Client: My target is a PqqD family protein from Balneolaceae: MLTNIDKKMTPDTIIKRTEKVLASSIGDELVMFDAEAGKYYGLNPVASNIWSLLDEPKSINELCDHLMNKFEITRENCIKEVIEFIPRLESKGLLEVVKNQE

The starting antibody Fv, numbered sequentially along each chain, is: VH: QVQLVESGGGVVQPGRSLRLSCAASGFTFSTYLMHWVRQAPGKGLEWVAVMRSDGSLKDYVDSVKGRFTISRDNSKNTLYLQMNRLRAEDTAVYYCARIGLDVDKYYWELDLSGKFVWGQGTTVTVSS VL: DIQMTQSPSSLSASVGDRVTITCRASQGYPNSPGWYQQKPGKAPKRLIYAASNLESGVPSRFSGSGSGTEFTLTISSVQPEDFVTYYCLQADLFSWTFGGGTKVEIK

Structure prediction before any mutation:
């Protein structure tokens, strides 16, 4: 049904962040510099929390467990937002989807 | 064509106030961080202030903190600098400036190769 | 707080000379500075971004180099229009630090 070009994410999908950027906080938002690409990125508060939580690889469910403690959001909407967000930074080489680690 | 035009400069006495404006055209003003930079006569360039597109972040060089306020009206494509308690040392040409910025729902992206744009400047003279 | 020390503050040169201007940052920073030219009465114009990348439309006699804390602008053969002032700029997204400027004067 789905093509193998577009990776399908589920709540159990593991996400990992890159080590190639330098990050610092400004208020409750992160600013990151990718020296290789010559680009800065600034993350909104929700995205900044996701980035910080990925100091170790985590599943989308695990990310939402933490995010729901901090933001007024249902699990359903949290998973939707995370799944929408991850590909945006994956396309920049900043996050990656980890295939089954088992 | 991307354009920034400053106005509102003039000659004022110390302790008085001025409000500078920067009219923007040729780009989506509401998605860019905006800066003020100044240059005293015969001196180098000095960064003065920055403001994020949604107003959530403002910052200033130490010498103007508490006296200057940056603001913007995205509906009018205009950046402002309110300068209170002006001092002789504030005498300068004031430029507004934009950097290359791309904004997404979750993040913004600045490409350092992106075009930096400066206005022509407006002159502020603080003298007795 | 990063400080940029630009040297020399002025120099004299003849048309055709090679000119070198240096900026030193007080500490390392992940991004590299740009170089700007300012003609009297005009706004600054960017020549070089990210230490070594030539801006579109800028003559090839201009070049930049350096990394870490030390950066150099070179004009390989100075032309009459180049006798103006040059600045380095370390631009963080939220604050900008300029060097003190270098005035290039005709000998």
């Amino acid at each position: 049904m789905l093509t193998n070009i577009d990776k399908k994410m589920t709540p159990d999908t593991i996400i990992k962040r890159t080590e190639k950027v330098l990050a610092s906080s400004i208020g409750d938002e992160l600013v990151m510099f990718d020296a290789e690409a010559g680009k800065y990125y600034g993350l909104n508060p929700v995205a900044s929390n996701i980035w910080s939580l990925l100091d170790e690889p985590k599943s989308i469910n695990e990310l939402c467990d933490h995010l729901m403690n901090k933001f007024e959001i249902t699990r359903e909407n949290c998973i939707k937002e995370v799944i929408e967000f991850i590909p945006r930074l994956e396309s920049k080489g900043l996050l990656e989807v980890v295939k089954n680690q088992e | 064509q991307v354009q920034l035009v400053e106005s509102g400069g003039g000659v004022v006495q110390p302790g008085r106030s001025l409000r500078l404006s920067c009219a923007a055209s040729g780009f989506t003003f509401s998605t860019y961080l905006m800066h003020w930079v100044r240059q005293a006569p015969g001196k180098g360039l000095e960064w003065v202030a920055v403001m994020r597109s949604d107003g959530s972040l403002k910052d200033y060089v130490d010498s103007v903190k508490g006296r200057f306020t940056i603001s913007r009206d995205n509906s009018k494509n205009t950046l402002y600098l309110q300068m209170n308690r002006l001092r002789a040392e504030d005498t300068a040409v004031y430029y507004c400036a934009r950097i290359g910025l791309d904004v997404d729902k979750y993040y913004w992206e600045l490409d350092l190769s992106g075009k930096f744009v400066w206005g022509q400047g407006t002159t502020v003279t603080v003298s007795s | 707080d990063i400080q940029m020390t630009q040297s020399p503050s002025s120099l004299s040169a003849s048309v055709g000379d090679r000119v070198t201007i240096t900026c030193r940052a007080s500490q390392g920073y992940p991004n590299s500075p740009g170089w700007y030219q300012q003609k009297p009465g005009k706004a600054p114009k960017r020549l070089i971004y990210a230490a070594s990348n030539l801006e579109s439309g800028v003559p090839s006699r201009f070049s930049g180099s350096g990394s870490g804390t030390e950066f150099t602008l070179t004009i390989s053969s100075v032309q009459p229009e180049d006798f103006v002032t040059y600045y380095c700029l370390q631009a963080d997204l939220f604050s900008w630090t300029f060097g003190g400027g270098t005035k290039v004067e005709i000998k």

How does it sit?

Consultant: Every structure and binding effect here is inferred by computation, not measured. Heavy CDR-H3 dominates, with Trp108, Leu110 and Leu112 making backbone hydrogen bonds along a target strand at Gly42, Tyr40 and Gly38. Heavy Tyr106 and Tyr107 lie against a helix bearing Arg88, flanked by salt bridges from heavy Asp104, Lys105 and Glu109. Light Asn31 hydrogen-bonds to target Tyr40.

Client: What do heavy R52Q, Y106P and L110F do?

Consultant: Computed binding goes down, with no reliable placement on the target. Heavy Tyr106 normally rests against target Glu84, Phe85 and Arg88 and pairs its backbone with Asn44. Proline lacks both the aromatic ring and the backbone NH, making it the likeliest cause.

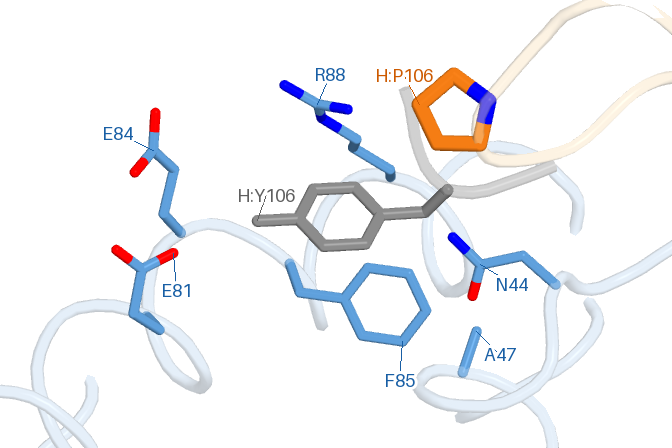
Heavy Y106P near target Asn44, Phe85 and Arg88, with the old side chain gray, the new orange and the target blue. Dashes in these pictures mark polar contacts in a single prediction; some don't hold up in repeat predictions, and the text doesn't count them.

Client: And heavy R52L and L110Q with light F94L?

Consultant: The predicted effect is neutral. Heavy Gln110 loses leucine's packing on target Tyr40 but keeps the backbone bond, suggesting that the side chain is secondary. The other two positions make no lasting contact.

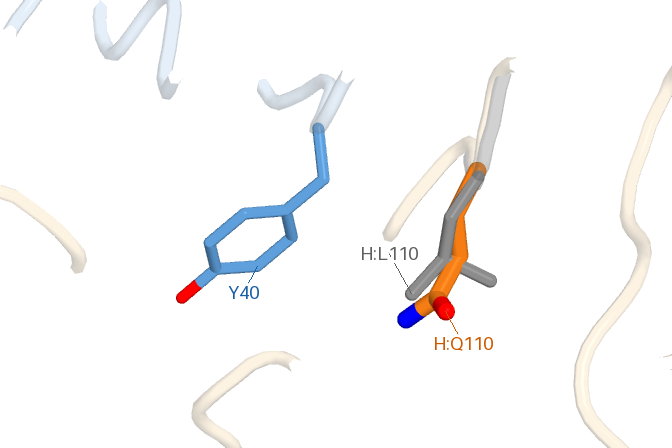
Heavy L110Q beside target Tyr40.

Client: What about heavy R52A, Y106G and W108T?

Consultant: This design is predicted to be damaging, and its position is uncertain. Besides heavy Tyr106's ring, it removes heavy Trp108's, which covers target Val31 and Tyr40 through Gly42. Glycine and threonine are probably too small to replace them.

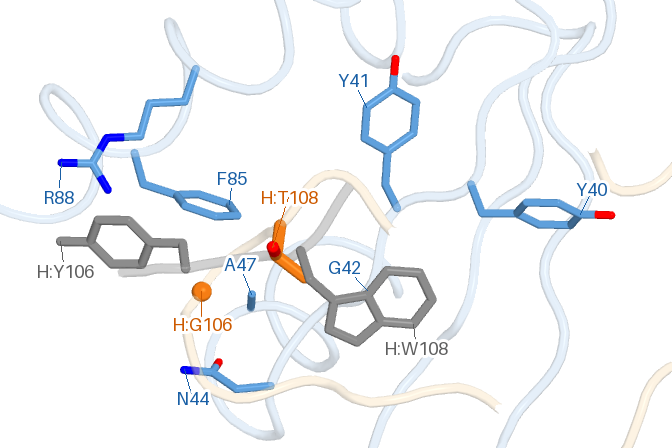
Heavy Y106G and W108T with target Tyr40, Gly42 and Phe85.

Client: How do heavy Y106F and light P30S and D92E fare?

Consultant: They are predicted to be tolerated. Heavy Phe106 gives up hydrogen bonds to target Glu81 and Glu84 but retains the packing and backbone bond, so the ring appears more important than the hydroxyl. Neither new light residue holds a contact.

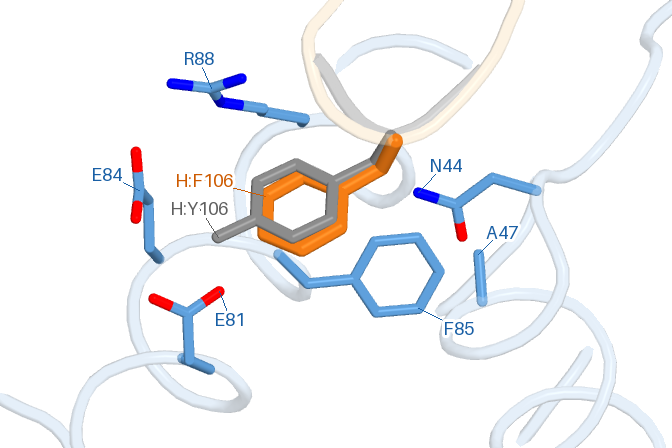
Heavy Y106F among target Glu81, Glu84, Phe85 and Arg88.

Client: Suppose heavy Y106G comes with light P30D and N31S?

Consultant: Computed binding goes down, and no dependable pose emerges. Heavy Trp108 remains this time, pointing again to the missing ring at heavy 106, although light Asn31's hold on target Tyr40 may also suffer.

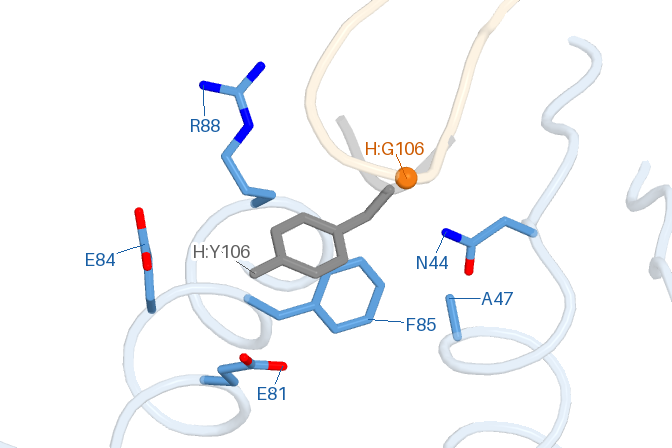
Heavy Y106G near target Asn44, Phe85 and Arg88.

Client: And heavy Y106N and Y107Q with light F94L?

Consultant: The predicted effect is negative, with the placement unresolved. Heavy Tyr107 ordinarily nestles among target Tyr41, Leu43, Arg88, Leu89 and Lys92. Small polar amides probably cover this largely hydrophobic surface poorly, whereas light F94L has already appeared in a neutral design.

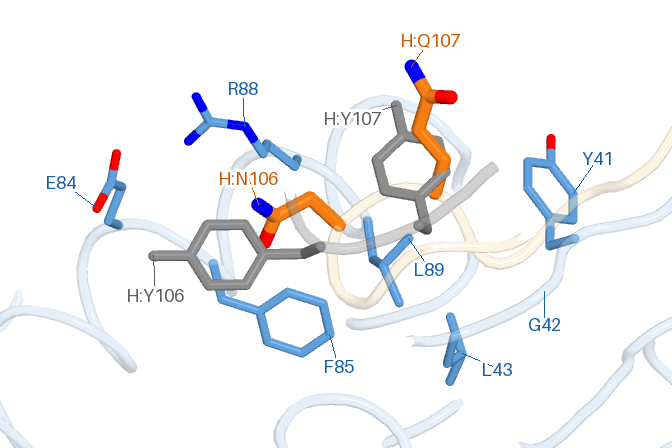
Heavy Y106N and Y107Q, overlaid on the parent pose, near target Tyr41, Leu43 and Phe85.

Client: What happens with light Y29R, N31D and F94R?

Consultant: Computed binding holds about level. Light Asp31 still leans on target Tyr40 without the hydrogen bond, Arg29 grazes target Ile26, and Pro30 gains packing on target Val31. That bond may be dispensable, or its loss offset. The starting design remains the parent sequence.

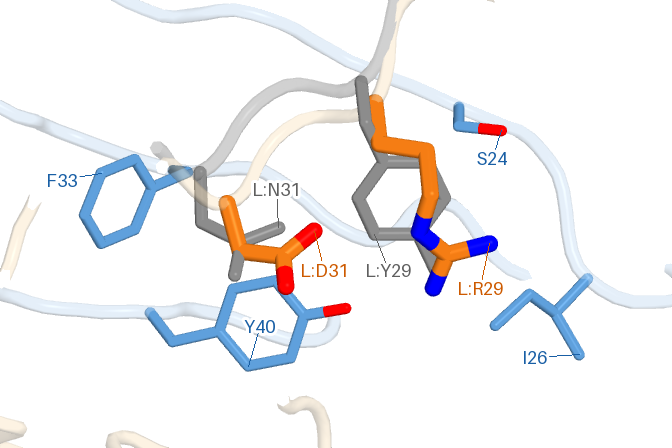
Light N31D and Y29R near target Ile26, Phe33 and Tyr40.

Client: What about heavy G100R with light S32Y and D92T?

Consultant: Computed binding goes up sharply, and this becomes the parent sequence. None of these positions previously holds a contact. Now light Tyr32 packs against target Leu22 and Phe33 and makes a backbone hydrogen bond to Tyr40, which light Thr92 also touches. Covering this hydrophobic patch plausibly helps, but heavy Arg100 could contribute indirectly despite making no steady contact.

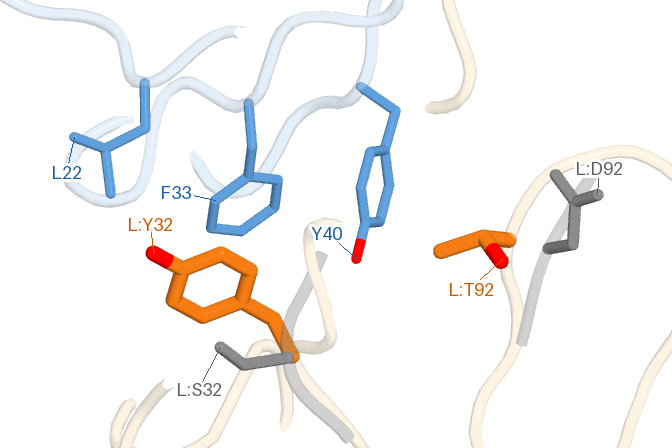
Light S32Y and D92T with target Leu22, Phe33 and Tyr40.

Client: From there, how do heavy Y106K and light P30D and Q90V do?

Consultant: They are predicted to be severely damaging, leaving no trustworthy pose. Lysine might suit the target's glutamates, but it lacks a flat ring and could repel target Arg88. Light Pro30 and Gln90 both hydrogen-bond to target Tyr40 in the parent sequence, so the cause may be shared.

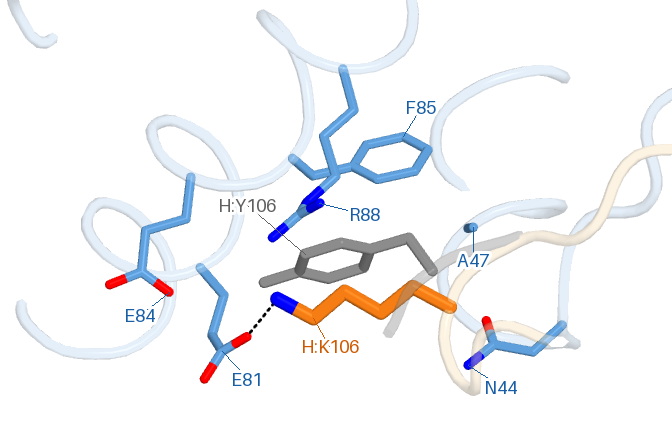
Heavy Y106K among target Glu81, Glu84 and Arg88.

Client: And heavy K105R, Y106H and Y107N?

Consultant: The predicted effect is strongly negative, and the fit cannot be established. Arginine preserves the charge heavy Lys105 offers target Glu81 and Glu84. I suspect instead the replacement of both tyrosines with smaller, more polar residues.

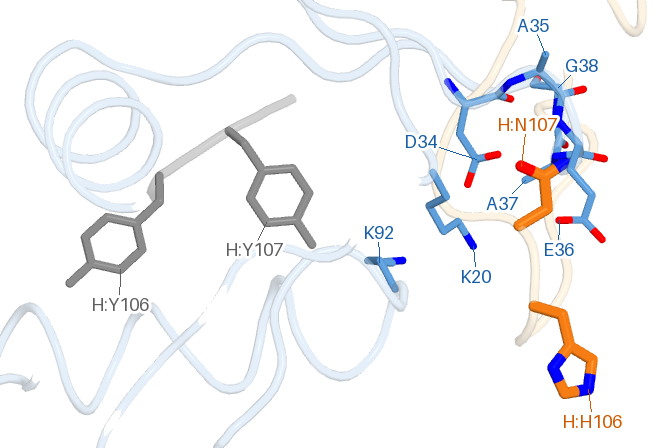
Heavy Y106H and Y107N, overlaid on the parent pose, with target Asp34, Glu36 and Lys92.

Client: What of heavy E109T and L110W with light A91G?

Consultant: Computed binding goes down steeply. Heavy Thr109 still touches target Tyr41 but loses glutamate's salt bridges to Lys39 and Lys92. Heavy Trp110 keeps leucine's contacts with target Tyr40, and light 91 only brushes it either way. The missing charge is the simplest explanation, though light Ala50 also leaves target Phe33.

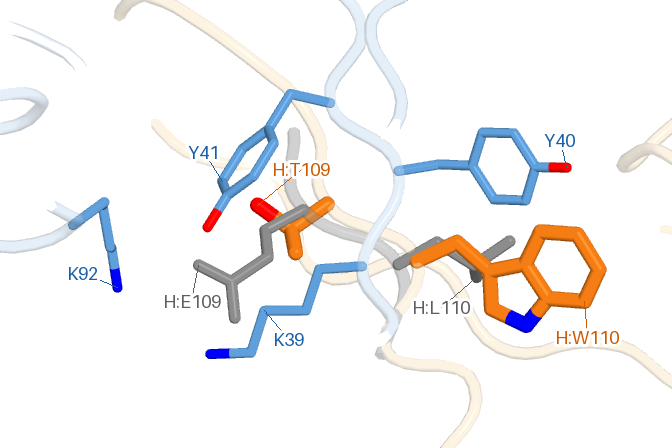
Heavy E109T and L110W with target Lys39, Tyr40 and Lys92.

Client: How about heavy Y107A, L110F and D111G?

Consultant: This design is predicted to be very damaging, with no convincing placement. Alanine cannot fill heavy Tyr107's space beside target Leu43 and Leu89. Glycine may also loosen the loop where heavy Asp111 meets target Lys39.

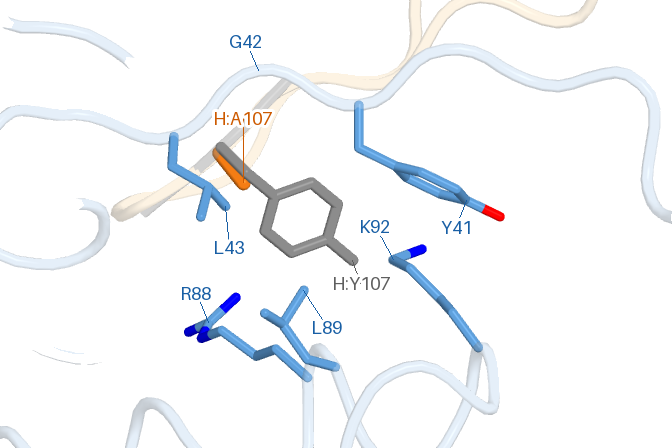
Heavy Y107A near target Tyr41, Leu43 and Leu89.

Client: And heavy D102L, D111N and S113N?

Consultant: The predicted effect is positive, so these substitutions join the parent sequence. Heavy Asn113 hydrogen-bonds to target Ala37's backbone, which serine only skims. Heavy Asn111 still rests on target Lys39, and Leu102 makes no regular contact. Light Pro30 and Asn31 take over from Tyr32 against target Phe33. The new bond may help, but its share is unclear.

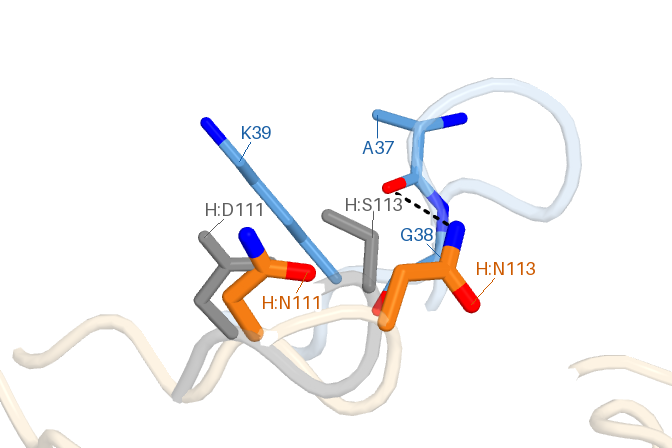
Heavy D111N and S113N beside target Ala37, Gly38 and Lys39.

Client: What do heavy I99V, L112I and F116P do?

Consultant: They are predicted to be advantageous and are carried forward too. Heavy Ile112 keeps leucine's backbone bond to target Gly38 and packing on Tyr40, while the other two have no steady contact. Heavy Trp108 gains a hydrogen bond to target Glu29, and Asn111 leaves target Lys39. The substituted residues' contacts don't explain the gain; a change in loop shape might.

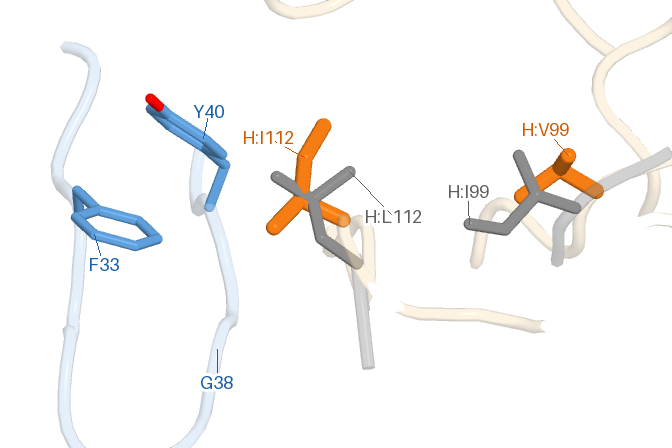
Heavy L112I and I99V with target Phe33, Gly38 and Tyr40.

Client: What about heavy Y106E and L110D with light L93W?

Consultant: Computed binding goes down markedly, without a credible pose. Glutamate at heavy 106 trades the ring for a negative charge near target Glu81 and Glu84. Heavy Asp110 adds charge near target Tyr40, and tryptophan may crowd light Leu93's place against target Val31 and Tyr40.

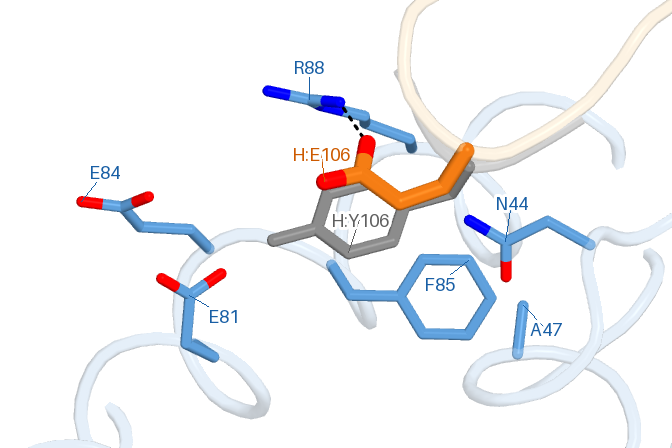
Heavy Y106E near target Glu81, Glu84 and Phe85.

Client: Which design is best overall?

Consultant: The one carrying heavy I99V, G100R, D102L, D111N, L112I, S113N and F116P with light S32Y and D92T. Its interface is confidently modelled, and its predicted binding is far above the start's: VH: QVQLVESGGGVVQPGRSLRLSCAASGFTFSTYLMHWVRQAPGKGLEWVAVMRSDGSLKDYVDSVKGRFTISRDNSKNTLYLQMNRLRAEDTAVYYCARVRLLVDKYYWELNINGKPVWGQGTTVTVSS VL: DIQMTQSPSSLSASVGDRVTITCRASQGYPNYPGWYQQKPGKAPKRLIYAASNLESGVPSRFSGSGSGTEFTLTISSVQPEDFVTYYCLQATLFSWTFGGGTKVEIK

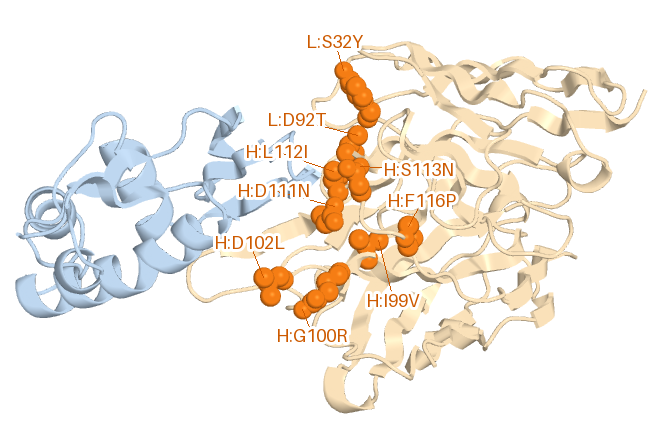
The final complex, with the target pale blue, the binder pale orange and substituted side chains as orange spheres.

Client: So what does this target want?

Consultant: The predictions favor a heavy loop that pairs its backbone with target Gly38, Tyr40, Gly42 and Asn44 and presents large aromatic side chains. That means tyrosine or phenylalanine at heavy 106 against target Phe85 and Arg88, tyrosine at 107 against Leu43 and Leu89, and tryptophan at 108 over Val31. Around them, they favor an acid at heavy 109 for target Lys39 and Lys92, with heavy Asp104 and Lys105 retaining their salt bridges.

Heavy 110 seems to serve mainly through its backbone, and heavy 112 accepts leucine or isoleucine. Light-chain packing around target Phe33 and Tyr40 looks useful, and comes from Pro30, Asn31 and Leu93 in the final model. Avoid shrinking the aromatic trio, putting proline or a charge at heavy 106, or removing the charge at heavy 109. Since substitutions always come in groups, each single-residue lesson remains an inference.